# Redesigning a minibinder against a fish ice-structuring protein

The target is a type-2 ice-structuring protein-like protein from Syngnathinae, the group that includes pipefishes and seahorses.

Target sequence: MLTVSLVVCAMVALATADDPAGDHPHTNVATCPANWKQHNNRCYYFESSTKNWADAEVQCQTMGGNLVSIHNDDEHKFLQTLTQSETWIGGSGCQTPGSFFWIDGTAMTNTVWCPEKPDNTLPECCIQTNSQVGKCWDDVACDTLLPYVCARHL

Starting binder, a 68-residue minibinder: QELDLDDYEPVYAMIFRFNPETQKIRVTPDRPLPSTAEEKAGLEAVRLTEYDEDEHVEITIIGYYRRR

The predicted pose of the binder on its target:
């Protein structure tokens, strides 16, 4: 009986034509996790409990992100909608005096330093935002207990 | 200039590993960190640096010490 061979061929053809399970593991739920806020292509999470800078970064990493980086005025203003208090962000200058870097590895090109800052008084080398009335950046002691903002890509 | 470490004990540290070519940073807390102002009182912070030839990274330690 040759009819069984035709059914097998059709099954093989359908299997090769229908390859979505192997090719399209679309996890494209292009939304942020619960309780994270989306702004452009990133998700942000404000944690009001306080930690030193390094512990805050470790916590952000367990949540799939880093302490937040800020690259433009739009992101700086958005961060002010999340928190009005002095808050850890992902910048540090502990590695090289006079130079500051984002822990997520992005370039630090636009800055919002408070007047007279950074003052590079080692070991005060971790960046907080929302300093002073200008809501600007200050380099402070990394063991300071502050709330923090994590960020991750969408 | 330098602390006489015989008079001090280490309390906690933060270890930064910095790759100067990629500008990537990794941070590791080294000890249980103080969580209250009382636990932090009297600490002196010291910055120590070294280079790891095997990993090609600059290591910066922010160490916190208390007088014995």

Every structure and every outcome below is a computer model's view of the interface, not a laboratory measurement.

1. The first candidate carried F16I, I25V, T36F and R47V, and it was a much poorer predicted binder than the starting design, which remained the baseline. Phe16, on the binder's first strand, had rested against the target's Trp53, Cys94 and Gln95, while Ile25 on strand 2 touched Gln95, Phe101 and Ile103. Arg47 had hydrogen-bonded to the backbone of Cys94 and Gln95, and Thr36 had only a marginal contact with Leu145. With the swaps, the model could not place the binder with confidence. One likely factor is the loss of Phe16's aromatic ring beside Trp53.

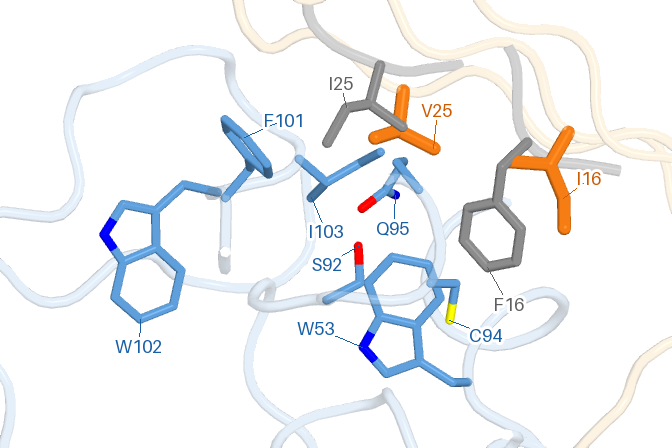
Close-up of F16I and I25V near the target's Trp53, Cys94, Gln95, Phe101 and Ile103, with old side chains in gray, new ones in orange and target residues in blue. These views use one predicted model apiece and draw its polar contacts as dashes; the text follows the consensus of the predictions, so the two can differ.

2. Next came Y12F, K24R and K40R, a set predicted to bind worse than the baseline, which was kept. In its loop, Lys40 had hydrogen-bonded to the backbone of the target's Asp143; Arg40 lost that bond but formed a salt bridge with the same residue. Phe12 leaned on Asp143, and Arg24 made slight contact with Gly105. Elsewhere, the binder's Met14 let go of Asn52 and Arg47 lost its bond to Gln95. Those losses may outweigh the gains, though the swaps cannot be judged separately.

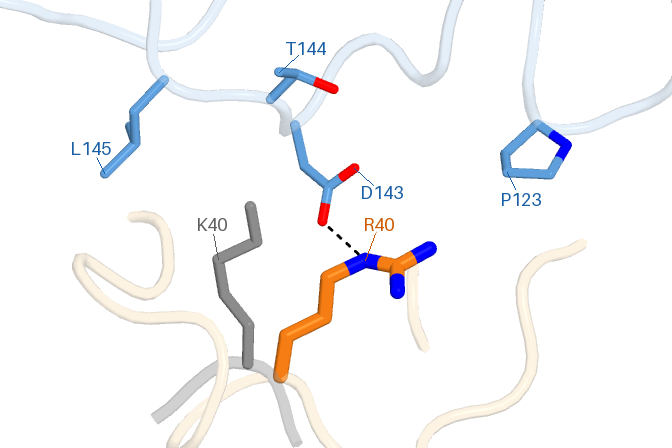
Close-up of K40R beside the target's Asp143 and Leu145.

3. F18Y, K40L and R47Y were then tried together, and the candidate was predicted to bind far worse, so the baseline did not change. Phe18, on strand 1, had sat against the target's Gln95 and Phe101. Lys40 had held Asp143, and Arg47, on strand 3, had reached the Cys94 and Gln95 backbone as well as Pro97 and Leu122. No reliable placement came back for the new side chains. Leucine has no charge to offer Asp143, which may be part of the trouble.

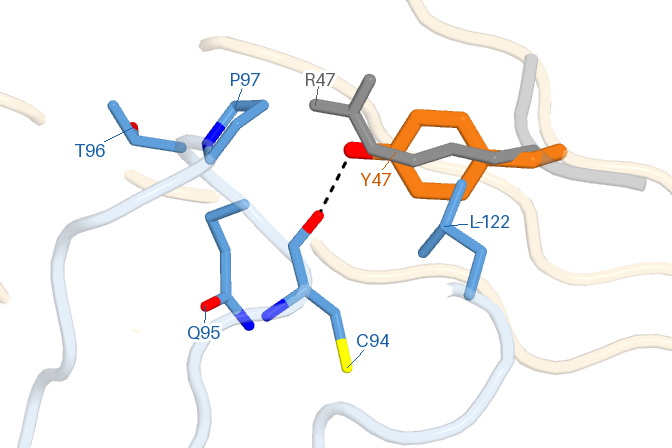
Close-up of R47Y near the target's Cys94, Gln95, Pro97 and Leu122.

4. Q23K, K24R, P32A and R47Y made a better predicted binder, and this candidate became the new baseline. Lys23 kept the contact with the target's Phe101 that Gln23 had made. Arg24, also on strand 2, now lay against Gly105, where the lysine had touched nothing steadily. Tyr47 gave up arginine's hydrogen bonds but stayed on Leu122, and Met14 gained Asp143. Residue 32 touched the target neither before nor after. Arginine's longer reach at position 24 may have helped, but the gain belongs to the set. R47Y had also been in the previous candidate, so that swap is not ruinous in itself.

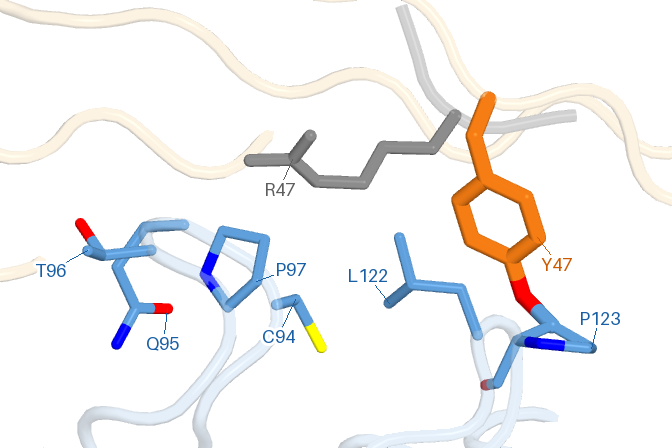
Close-up of R47Y near the target's Cys94, Gln95, Pro97 and Leu122.

5. With Y12T, R24V, V27F and K40W, the candidate was expected to be hurt badly, and the baseline stayed in place. Val27, in the middle of strand 2, had nestled against the target's Trp53, Ala54 and Glu57. Arg24 had touched Gly105, Lys40 had paired with Asp143 and lain on Leu145, and Tyr12 had grazed Asn52, Ala54 and Asp55. The model gave no trustworthy arrangement for the replacements. Phenylalanine is much larger than valine, so crowding at position 27 is a reasonable suspicion.

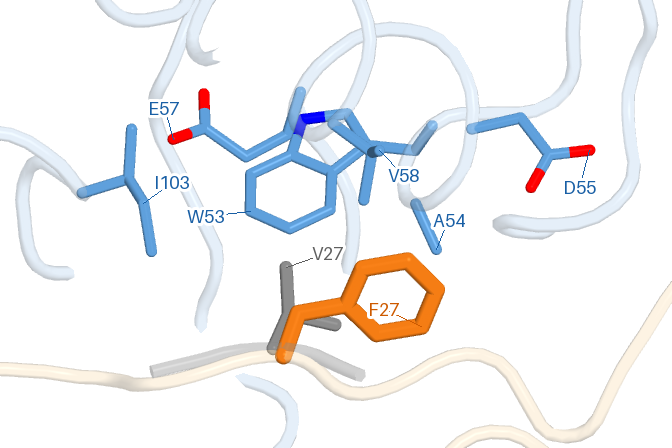
Close-up of V27F near the target's Trp53, Ala54 and Glu57.

6. F16D, I25L and P29W were predicted to impair binding severely, leaving the baseline as it was. Phe16 had been lying against the target's Trp53 and Cys94, Ile25 against Gln95, Phe101 and Ile103, and Pro29, toward the end of strand 2, against Ala54 and Val58. Confidence in the placement was lost. Aspartate brings a negative charge to a spot where a greasy ring had met tryptophan, a plausible cause of at least some of the damage.

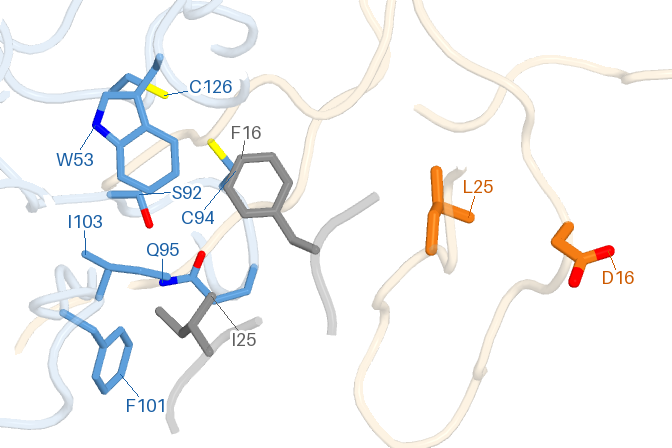
Close-up of F16D and I25L near the target's Trp53, Cys94, Gln95, Phe101 and Ile103.

7. F16P, T36R and E58K formed the next set, a much poorer predicted binder that was not carried forward. Thr36 had no steady contact to lose, and Glu58 on strand 4 only brushed the target's Gln95 and Thr96. Phe16 was the one residue of the three with substantial contacts, on Trp53 and Cys94. Proline has no aromatic ring to replace them, which may explain why the model lost its grip on the complex.

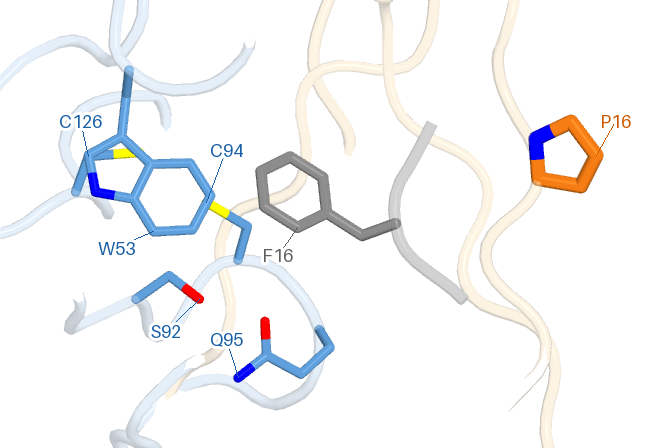
Close-up of F16P near the target's Trp53 and Cys94.

8. R24K, L33M, I62V and Y64E went in together, and binding was predicted to be far worse; the baseline held. Here the binding pose survived, so the contacts can be compared. Val62 still met the target's Cys94, and Met33 touched Asn52 and Asp143. Lys24, however, lost Gly105, and Met14 lost Asp143. On strand 4, Tyr64 had rested on Asp143, and Glu64 placed a second negative charge near it. Repulsion there is a likely contributor.

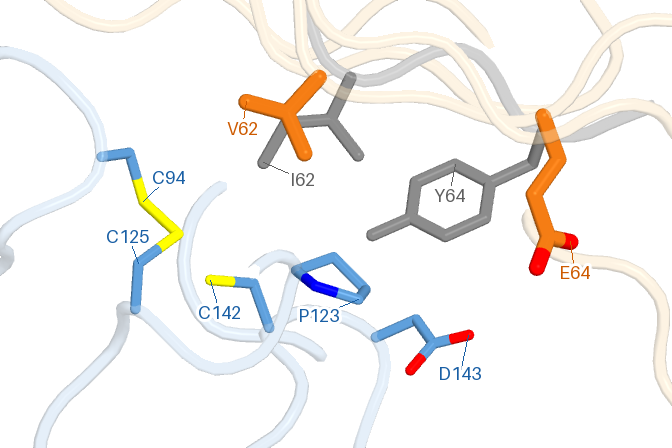
Close-up of I62V and Y64E near the target's Cys94 and Asp143.

9. R24Y, I25M, L33V and A45M gave a candidate predicted to bind much worse than the baseline, which stood. Met25 kept all three of isoleucine's neighbors on the target, Gln95, Phe101 and Ile103, and Met45 on strand 3 still touched Pro123. Val33 sat on Asn52. Yet the whole pose shifted: Tyr24 lost Gly105, and Met14 lost both Asn52 and Asp143, while Phe16 gained Ser92 and Pro29 gained Asp55. Larger side chains at 25 and 45 may have pushed the binder out of register, though which swap moved it is unknown.

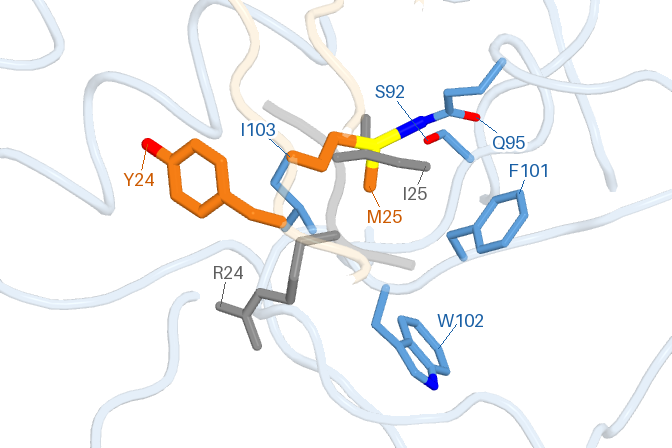
Close-up of R24Y and I25M near the target's Gln95, Phe101 and Ile103.

10. M14Y, K23F and E58T were predicted to hurt binding greatly, and the baseline was retained. Met14, on strand 1, had touched four target residues: Asn52, Ala54, Cys142 and Asp143. Lys23 had lain along Phe101, and Glu58 was a marginal neighbor of Gln95 and Thr96. The new complex could not be modelled with confidence. Tyrosine is bulkier and more rigid than methionine, so it may not fit among Met14's many neighbors.

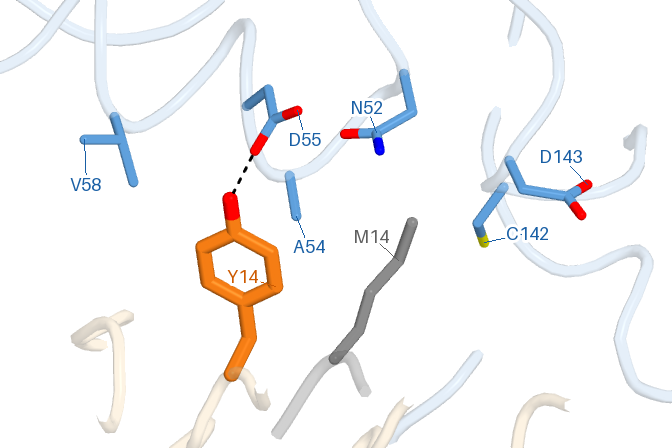
Close-up of M14Y near the target's Asn52, Ala54, Cys142 and Asp143.

11. F16L, P29V, K40E and I62L produced another much poorer predicted binder, and the baseline went on unchanged. Phe16 had covered the target's Trp53 and Cys94, Pro29 had touched Ala54 and Val58, and Ile62 on strand 4 had met Cys94. Lys40 had bonded to Asp143 and lain on Leu145. The modelled interface was no longer dependable. K40E turns an attraction to Asp143 into a likely repulsion, the clearest chemical fault in the set.

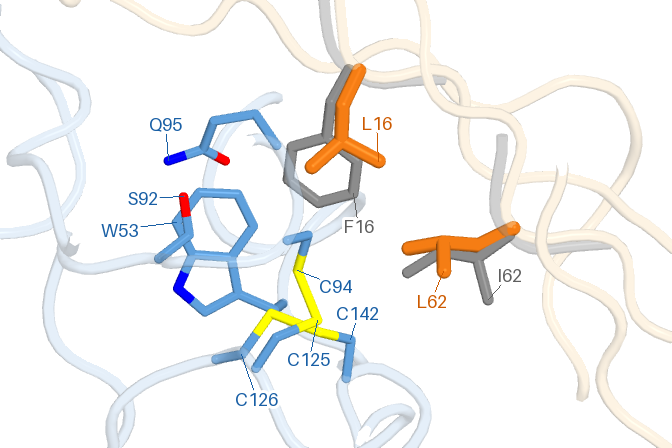
Close-up of F16L and I62L near the target's Trp53, Cys94 and Gln95.

12. R31K, K40R and G63T were predicted to improve binding, and the candidate replaced the baseline. The contacts do not readily explain why. Residues 31 and 63 touched nothing on the target before or after, and Arg40 gave up lysine's hydrogen bond and salt bridge with Asp143, keeping only Leu145. The one recorded gain was at Arg24, which now met the target's Asp104. K40R had also appeared in the second candidate, which did worse, so its effect seems to depend on its company.

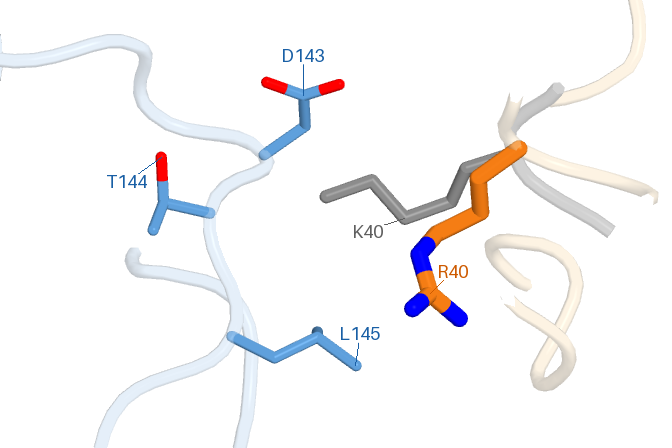
Close-up of K40R near the target's Asp143 and Leu145.

13. Y12L, M14L and Y47F were expected to hurt binding badly, and the baseline was kept. In its model, Tyr12 hydrogen-bonded to the target's Asn52 and Asp55. Leu12 sat on Asp143 instead, and Leu14 kept Ala54 and Cys142 but lost Asn52 and Asp143. Phe47 actually gained contacts, adding Pro123 and Cys125 to Leu122. Leucine's side chain cannot hydrogen-bond, so the loss at position 12 is a reasonable partial explanation.

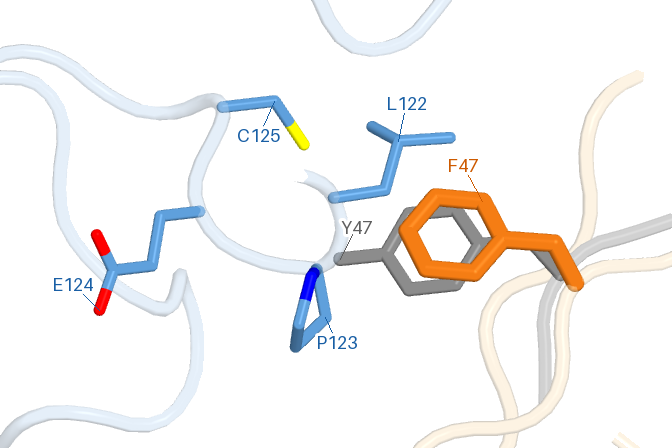
Close-up of Y47F near the target's Leu122, Pro123 and Cys125.

14. R24V, I25L, I62L and Y64R made a far worse predicted binder, so nothing was carried forward. Arg64 did form a salt bridge with the target's Asp143, but the other positions lost ground. Val24 could not replace arginine's hydrogen bond to the Asp104 backbone. Leu25 kept Ile103 but lost Gln95, Phe101 and a backbone-to-backbone hydrogen bond, and Leu62 left Cys94 for weak contacts with Pro123 and Cys142. One new charge pair evidently did not make up for these losses in the prediction.

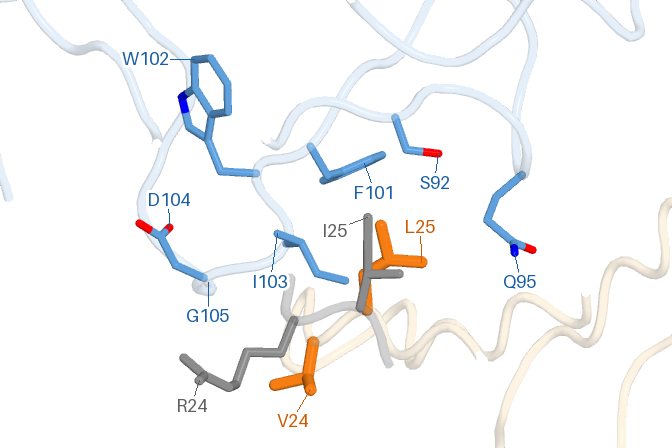
Close-up of R24V and I25L near the target's Gln95, Phe101, Ile103 and Asp104.

15. F16N, F18Y, V27I and R40E were predicted to impair binding severely, and the baseline remained. Phe16 and Phe18 had covered the target's Trp53, Cys94, Gln95 and Phe101 between them. Val27 had fitted against Trp53, Ala54 and Glu57, and Arg40 had touched Leu145. No firm pose emerged. Asparagine is small and polar where Phe16 had offered a greasy ring, which may well have weakened the strand's hold.

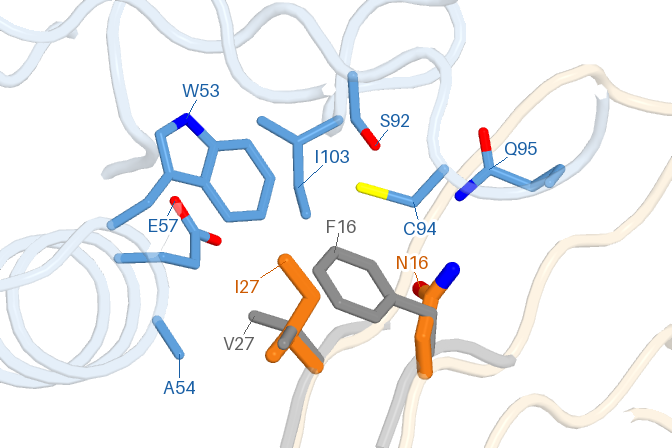
Close-up of F16N and V27I near the target's Trp53, Ala54, Glu57 and Cys94.

16. Y12R, V27T and Y64I came next, a much poorer predicted binder than the baseline, which was left alone. The candidate gave up Tyr12's hydrogen bonds to the target's Asn52 and Asp55, Val27's contacts with Trp53, Ala54 and Glu57, and Tyr64's contact with Asp143. The model offered no dependable substitute. Threonine is close to valine in size but more polar, so part of the cost may lie in putting a hydroxyl beside Trp53.

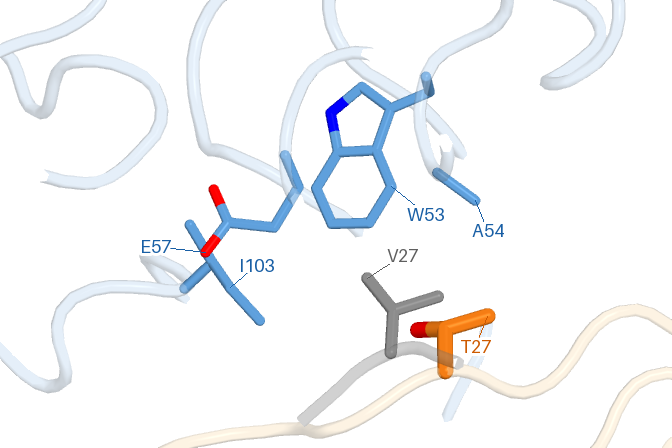
Close-up of V27T near the target's Trp53, Ala54 and Glu57.

17. With V27A, P29Y, R40K and I62L, binding was predicted to be much worse, and the baseline survived. Val27 had filled the space by the target's Trp53, Ala54 and Glu57; Pro29 had touched Val58, Arg40 had touched Leu145 and Ile62 had touched Cys94. The pose became uncertain throughout. Alanine is smaller than valine and probably leaves part of that space empty, while R40K merely restored the original lysine.

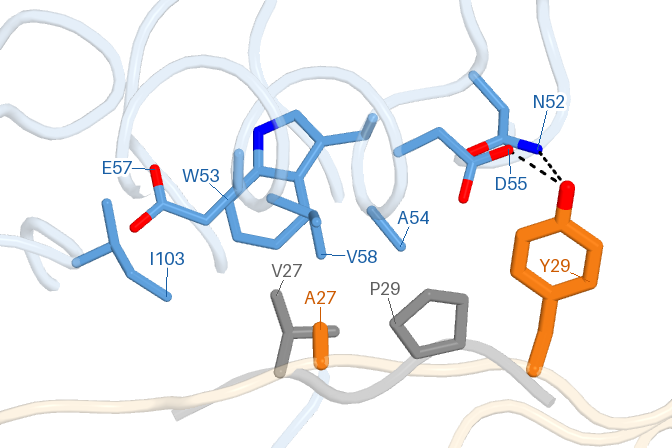
Close-up of V27A and P29Y near the target's Trp53, Ala54, Glu57 and Val58.

18. Y12F, M14K and F18M were expected to hurt binding badly, and the baseline stayed put. All three positions lie on strand 1. Tyr12 had hydrogen-bonded to the target's Asn52 and Asp55, Met14 had touched Asn52, Ala54, Cys142 and Asp143, and Phe18 had covered Gln95 and Phe101. The model could not settle the new strand against the target. Phenylalanine lacks tyrosine's hydroxyl, so it cannot make those hydrogen bonds, a probable part of the loss.

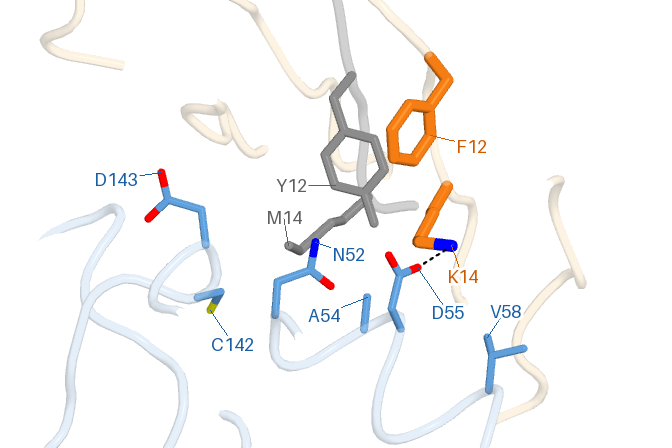
Close-up of Y12F and M14K near the target's Asn52, Ala54, Asp55, Cys142 and Asp143.

19. M14N, I25Y and Y47L gave a much poorer predicted binder, and the baseline was not replaced. Ile25 had met the target's Gln95, Phe101 and Ile103 and shared a backbone-to-backbone hydrogen bond with Ile103. Met14 had its four neighbors, and Tyr47 lay on Leu122. None of this was confidently recovered. Tyrosine is far larger than isoleucine, so it may be too big for the space at position 25.

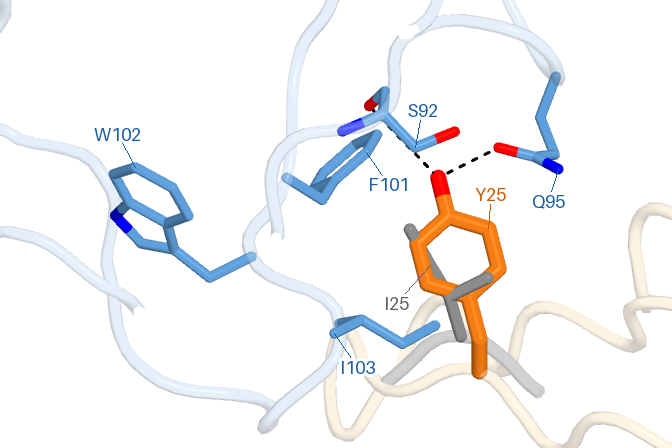
Close-up of I25Y near the target's Gln95, Phe101 and Ile103.

The best design overall was the candidate from the twelfth trial, predicted to bind far better than the starting design. It combines Q23K, K24R, R31K, P32A, K40R, R47Y and G63T.

Final design: QELDLDDYEPVYAMIFRFNPETKRIRVTPDKALPSTAEERAGLEAVYLTEYDEDEHVEITIITYYRRR

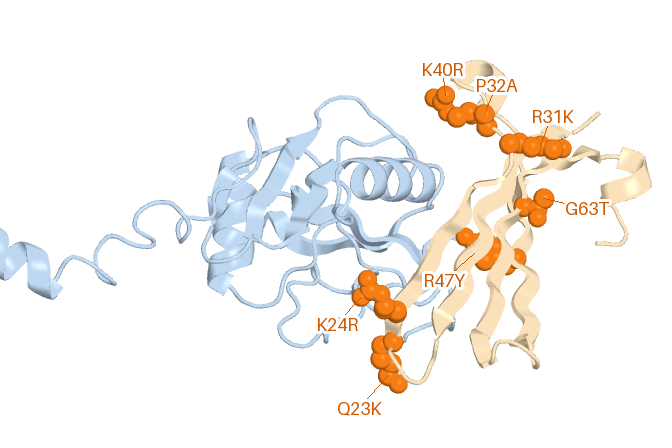
The whole final complex, with the target in pale blue, the binder in pale orange and the side chains that differ from the start as orange spheres.

What does this target want from a binder? The predictions favor a greasy face on strands 1 and 2. Phe16 sits by the target's Trp53 and Cys94, Phe18 by Gln95 and Phe101, Ile25 by Phe101 and Ile103, and Val27 by Trp53, Ala54 and Glu57. Every candidate that altered any of these four did far worse. Since the swaps always came in groups, that is a strong hint to leave them alone, not proof for each one.

Around this core, the predictions favor methionine at 14, and tyrosine at 12, where it can hydrogen-bond to Asn52 and Asp55. Arginine at 24, reaching Asp104, was part of the better designs, while lysine, tyrosine and valine there came only in poor ones. Pro29 and Ile62 also look best kept. Position 47 accepted a change from arginine to tyrosine.

Near the target's Asp143, a negative charge is best avoided: glutamate at 40 or 64 appeared only in much poorer candidates. Lysine and arginine both served at 40, but a positive charge at 64 did not rescue its set. The improvements came from swaps at the rim and at positions away from the target, not in the greasy core.